Researcher: The target is a DUF1492 domain-containing protein from Mammaliicoccus: MYEHHEIFQMINDYSWMKETIKQDELLSKQVQGNSFLNMITLDKGNELKKMKQKVSYIDEHIELIEDLKDYWIIILKLENKTNKYIFKTMKISGETLYKRISNVIDMFIEHDKKLVQLE

The starting design is a 79-residue minibinder: DRRRKERVLRRVKRRAIRFHRAQGLSDEYMNTFLNILEFKFNLIVVARGENGTDDAPDSDLYDELVAIVELLEAYELSQ

The predicted pose of the binder on its target:
Amino acid sequence: MYEHHEIFQMINDYSWMKETIKQDELLSKQVQGNSFLNMITLDKGNELKKMKQKVSYIDEHIELIEDLKDYWIIILKLENKTNKYIFKTMKISGETLYKRISNVIDMFIEHDKKLVQLE
Amino acid sequence: DRRRKERVLRRVKRRAIRFHRAQGLSDEYMNTFLNILEFKFNLIVVARGENGTDDAPDSDLYDELVAIVELLEAYELSQ
């Protein structure tokens, strides 16, 4: 179960986590047939697995967002747009941006709590 | 802050490039190794953010990346 601050960080990191996952796929092909390079590429710390789990979490939860403004704010964050770009595009203040993101994250967490309760 | 950490990565890359050139290793091999360094850098930076250690000294990041370069150096010198 992710905490609020973790989900906030995952949203901010989403774009480059996906890029890192893509780098792993490309490197697997590039190091094929070279046992030394393959060995040093190996992720022994499970960081890539955690990264894939975080991306999957966001991908699965984005569809829970019903408010269209909240949805597009999150999409723009996932595309690594700056807060300035979001302020201009969505015509919102920084205070409103943070509050909307925080409320979305609270909704994700409430969804997760209900899911655990059913299992 | 990420920009500061990227300067550490560039410093480690320069060491790796110097070693590859000194050993006469191919550009393709060198570029693949540099891509591996960048991949490892990205993993370390995410792990630090996750563990709340974003403020850890840049010397720790340098040491982690240099350890990978030292594996290359030891391997190639043993060949």

Where do they meet?

Modeller: On a mostly helical surface. The binder's second helix runs from target L37 and I40, past L27 and T20, to W16, M51 and K54, while its third helix covers target F36. All structures and binding effects here are computed, and none has been tested experimentally.

Researcher: With the starting design as the incumbent, what does F39H/L72Y do?

Modeller: Binder F39, in the second helix, rests against target T20, D24, L27 and T41, and binder L72, in the third, against target F36. The variant ranks lower. H39 hydrogen-bonds to D24 but leaves T41, Y72 stays on F36, and binder N42 loses its hydrogen bond to target Q23. A polar bond may be poor compensation for the phenyl ring, though either change could be responsible.

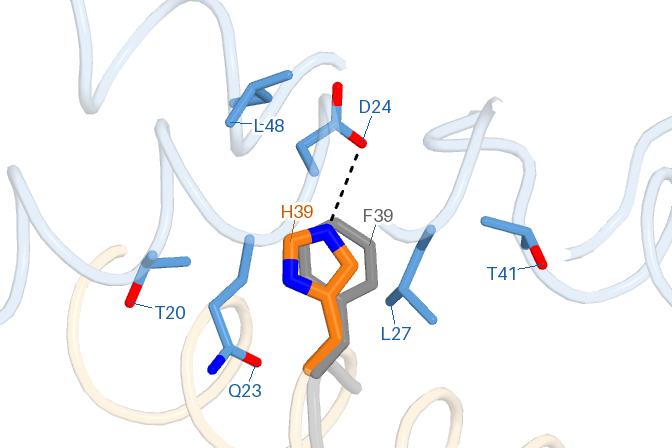
F39H beside target T20, D24, L27 and T41, with the old side chain gray, the new one orange and target residues blue. These views use one predicted model apiece and draw its polar contacts as dashes; a bond that most other predictions lack is treated as absent in the text.

Researcher: What about L43Y/E50F?

Modeller: Both are on the second helix, where L43 touches target D43, E47 and L48, and E50 forms a salt bridge with target K54. This pair is predicted to bind more weakly. Y43 hydrogen-bonds to D43 but gives up L48, and F50 lies against target D13 instead of K54. Losing the charge pair plausibly contributes.

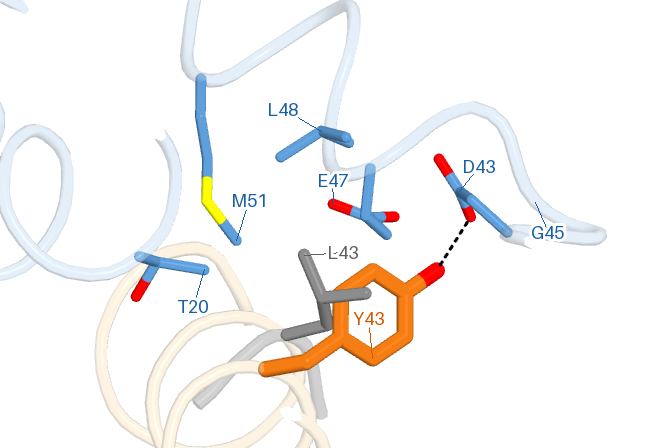
L43Y with target D43, E47 and L48.

Researcher: And V46F/I68L?

Modeller: V46, in the second helix, touches target W16 and M51, while I68, in the third, has no consistent partner. The variant is favored by the calculation and becomes the incumbent. F46 keeps both contacts and adds target M17, E47, K50 and K54, whereas binder L68 only grazes target I40. The ring probably fills space that valine cannot, among tryptophan, methionines and the hydrocarbon stems of charged residues, although its effect is not isolated.

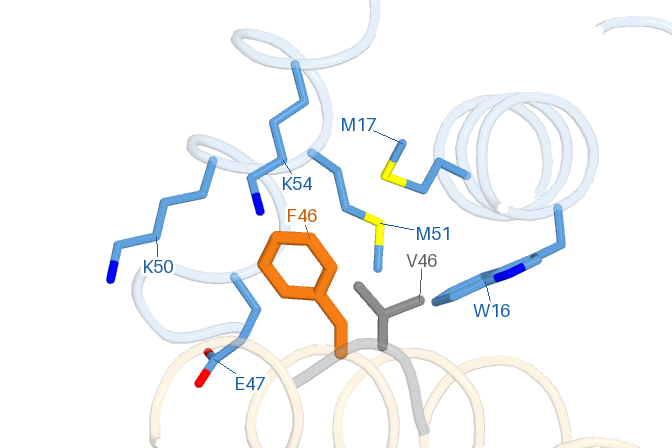
V46F among target W16, M17, E47, K50, M51 and K54.

Researcher: How does F46I/A47R compare with that?

Modeller: It replaces that ring and its neighbor A47, which touches target E47. The result is expected to be a weaker binder. I46 holds target W16, M17 and M51 but falls short of E47, K50 and K54, and R47 still touches E47. The shorter reach of isoleucine is a likely cost.

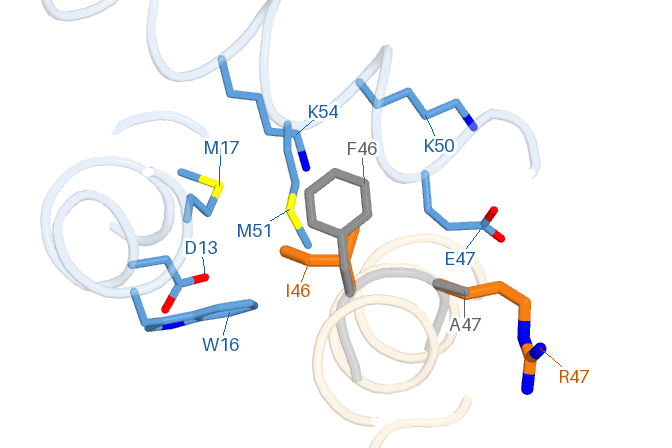
F46I/A47R with target W16, M17, E47, K50, M51 and K54.

Researcher: What happens with A47R/D54E?

Modeller: Binder A47 again starts against target E47, and D54 is in a binder loop with no lasting target contact. This variant ranks higher, so both changes join the incumbent. R47 touches E47 and E54 remains free, so the contacts do not explain the gain. Arginine near a glutamate could help electrostatically, but no salt bridge appears. The result also suggests that F46I was the liability in the previous pair.

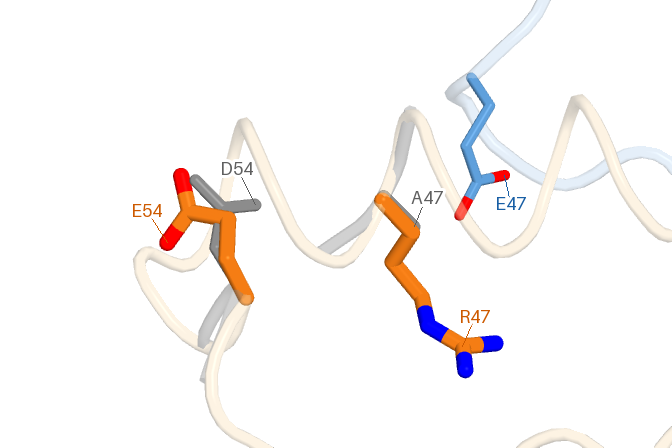
A47R/D54E with target E47.

Researcher: What does K13A/L71A do?

Modeller: K13, in the first helix, has no regular target partner, while L71, in the third, leans on target F36. The pair is strongly disfavored by the calculation. No reliable bound arrangement emerges, so new contacts cannot be described. Shortening the leucine may remove hydrophobic cover from F36.

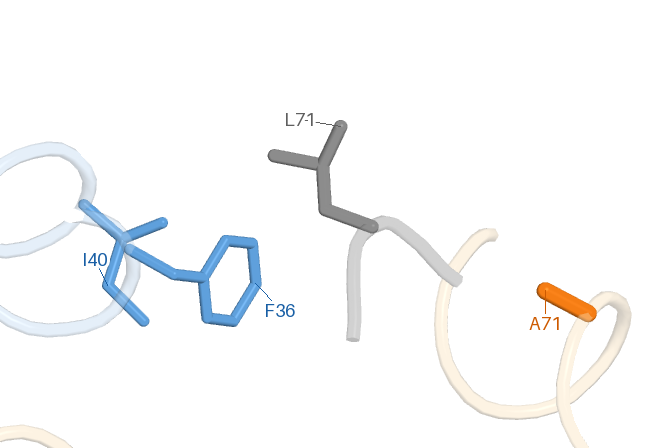
L71A with target F36 and I40, the variant superimposed on the incumbent's pose.

Researcher: And N31D/T53E?

Modeller: Neither N31, in the second helix, nor T53, in a binder loop, consistently touches the target. The ranking is essentially unchanged, and the incumbent stays. Neither new acid finds a partner, which probably explains the tolerance, though some packing shifts around target L27, L37 and I40.

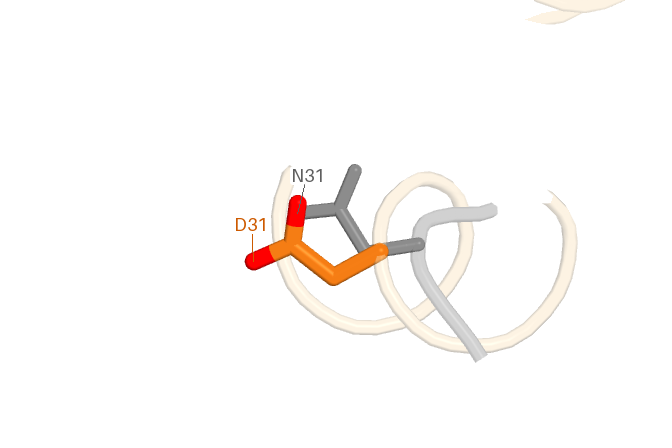
N31D, with no target residue near enough to draw.

Researcher: How about K13M/L71A?

Modeller: The starting point is again an unengaged binder K13, with binder L71 on target F36. This variant is predicted to bind far more weakly. A71 loses its target contact, and M13 meets the target's L68, outside the site, suggesting a shifted pose. Binder K40 also loses a hydrogen bond to the backbone of target D43. L71A is common to two large setbacks, but both also remove K13, so the blame is not settled.

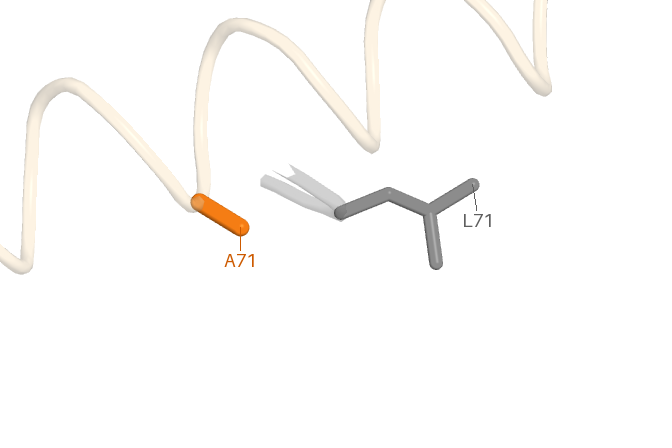
L71A, with the earlier binder superimposed on the new pose and no target residue near enough to draw.

Researcher: What comes of F39H/G49S?

Modeller: In the incumbent, F39 touches target T20, D24, L27 and K44, while G49, further along the same helix, has no stable contact. The combination is computed to be unfavorable. H39 again bonds to D24 but leaves K44, S49 adds no contact, and binder K40 loses its bond to the backbone of target I40. Histidine may be too polar to replace the phenyl ring here.

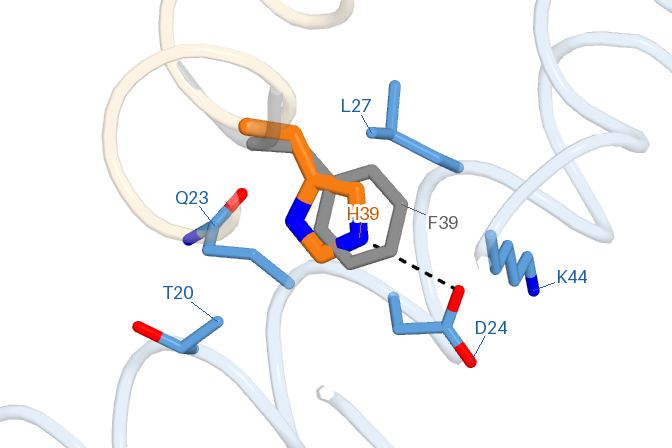
F39H with target T20, D24, L27 and K44.

Researcher: What about F46V/R47A?

Modeller: Binder F46 spans the target patch from W16 to K54, and R47 touches target E47. With both starting residues restored, the design ranks far lower. V46 reaches only target W16 and M51, and A47 stays on E47. An extra salt bridge from binder E50 to target K50 does not compensate. This fits a preference for a large side chain at 46, though the loss of arginine may matter too.

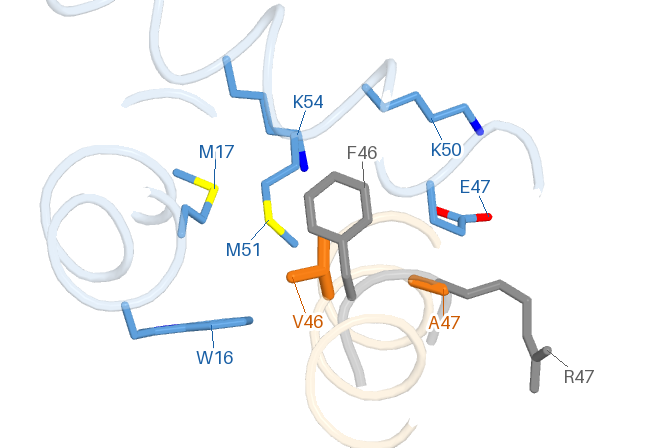
F46V/R47A among target W16, M17, E47, K50, M51 and K54.

Researcher: And E38I/N42F?

Modeller: On the second helix, E38 just brushes target Q23, while N42 sits against target W16 and T20 and hydrogen-bonds to T20 and Q23. The variant is expected to be a much weaker binder, and it cannot be placed on the target with confidence. Phenylalanine cannot make those bonds and may be too bulky for the spot, although E38I could share the blame.

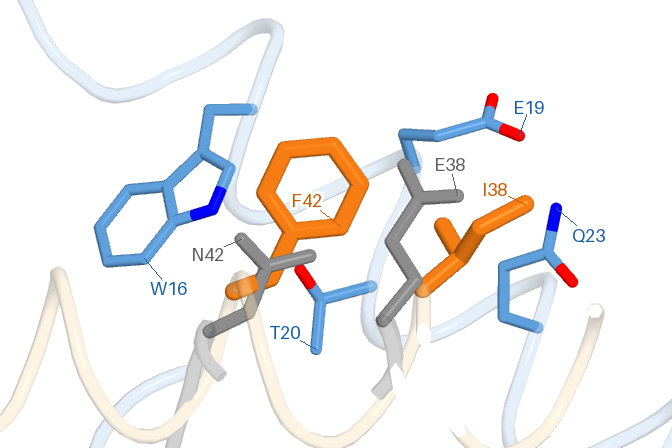
E38I/N42F with target W16, E19, T20 and Q23.

Researcher: How does F39L/K40R fare?

Modeller: Binder F39 lies on target T20, D24, L27 and K44, and its neighbor K40 hydrogen-bonds to the target backbone at I40 and D43. The variant ranks about level and is not adopted. L39 retains D24 and L27, R40 retains the I40 bond, and binder L71 slips off target F36. Preserving hydrophobicity at 39 and positive charge at 40 may be enough. The L71 contact also appears dispensable here, which cautions against attributing the L71A results to it alone.

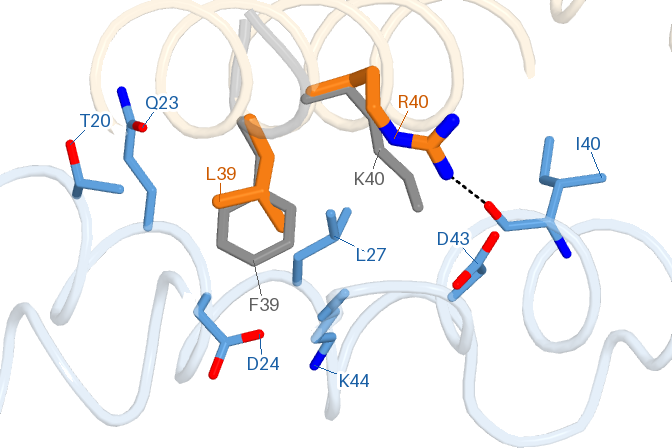
F39L/K40R with target T20, D24, L27, I40, D43 and K44.

Researcher: What does N31D/I36V do?

Modeller: Binder N31 has no steady partner, while I36, on the same helix, nestles among target L27, L37, I40 and T41. Predicted binding hardly moves, and the incumbent remains. D31 stays free, V36 keeps L27 and I40, and binder F33 picks up L37, perhaps making up for the smaller side chain.

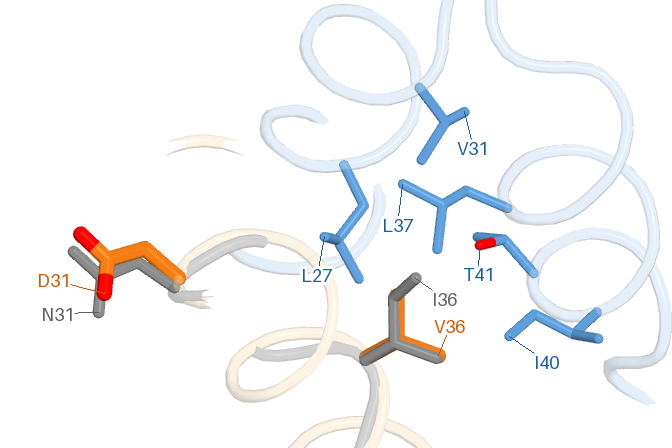
N31D/I36V with target L27, L37, I40 and T41.

Researcher: And L43P/E50K?

Modeller: Binder L43 now touches target K44, and E50 pairs with target K54. These changes are computed to be highly unfavorable, with no trustworthy pose to inspect. Proline probably disrupts the main binding helix, and lysine would put a positive charge near target K50 and K54. Either might suffice.

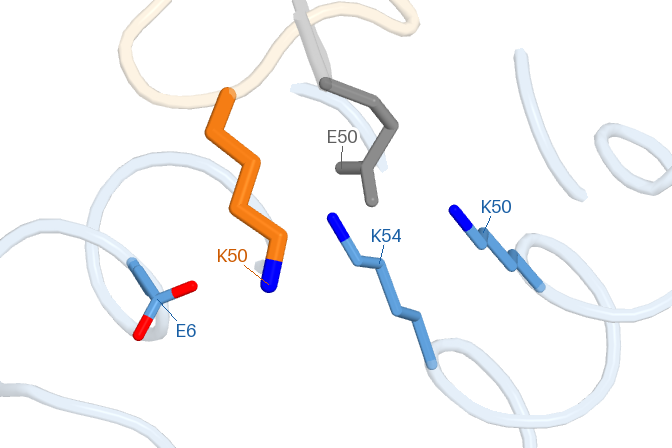
E50K with target E6, K50 and K54, the variant superimposed on the incumbent's pose.

Researcher: What happens with F39H/Y75M?

Modeller: Binder F39 starts on target T20, D24, L27 and K44, and Y75, in the third helix, on target F36. The calculation disfavors this variant. M75 keeps F36. H39 leaves K44 and bonds to target Q23, while binder N42 loses its own bond to Q23. All three variants containing F39H rank lower with different companions, which points toward the histidine without isolating it.

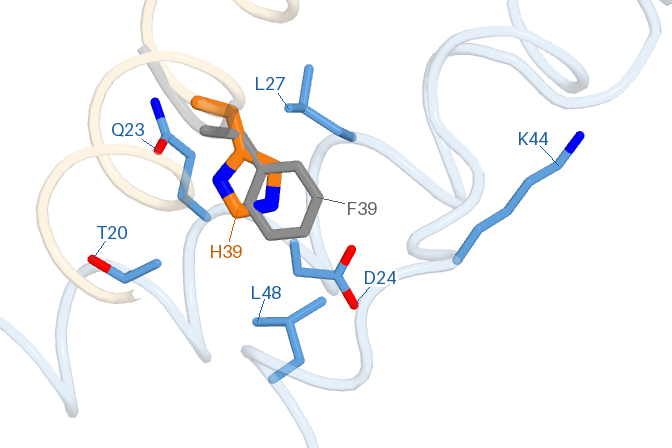
F39H with target T20, Q23, D24, L27 and K44.

Researcher: How about R2M/V45M?

Modeller: R2, in the first helix, and V45, in the second, both touch target W16. The calculation finds little difference, so the incumbent is kept. Neither methionine holds a target contact, and binder N42 loses its hold on target T20. Those contacts seem to contribute little, or are offset in some way that is not apparent.

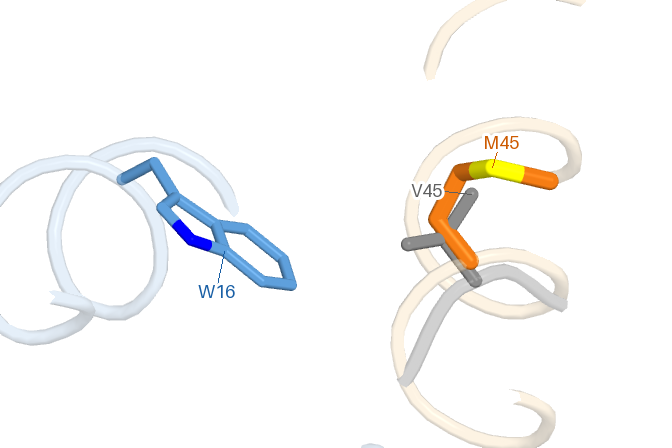
V45M beside target W16.

Researcher: Which design is best overall?

Modeller: The one carrying V46F/A47R/D54E/I68L: DRRRKERVLRRVKRRAIRFHRAQGLSDEYMNTFLNILEFKFNLIVFRRGENGTEDAPDSDLYDELVALVELLEAYELSQ

It is predicted to bind far more tightly than the starting design, and its interface is modelled with confidence.

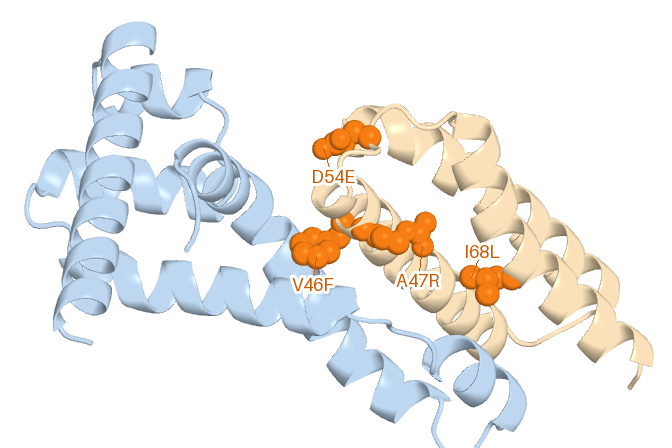
The whole final complex, with the target pale blue, the binder pale orange and side chains that differ from the start as orange spheres.

Researcher: So what does this target want from a binder?

Modeller: The predictions favor a helix with a large aromatic side chain at binder position 46, against target W16, M17 and M51, and a hydrophobic one at 39, phenylalanine or leucine, against target L27. Isoleucine or valine serves at 36, beside target I40. Among polar binder residues, they favor a small hydrogen-bonding one at 42 near target Q23, a positive donor at 40 for the target backbone, and an acid at 50 facing target K54. Arginine at 47 is favored together with glutamate at 54, and binder L71, L72 and Y75 cover target F36.

Because the changes come in pairs, these assignments are inferences. Binder positions 2, 31, 45 and 53 appear tolerant. The predictions argue against histidine at 39, smaller residues at 46, bulk at 42, proline within the binding helix, losing the acid at 50, and trimming L71 while replacing K13.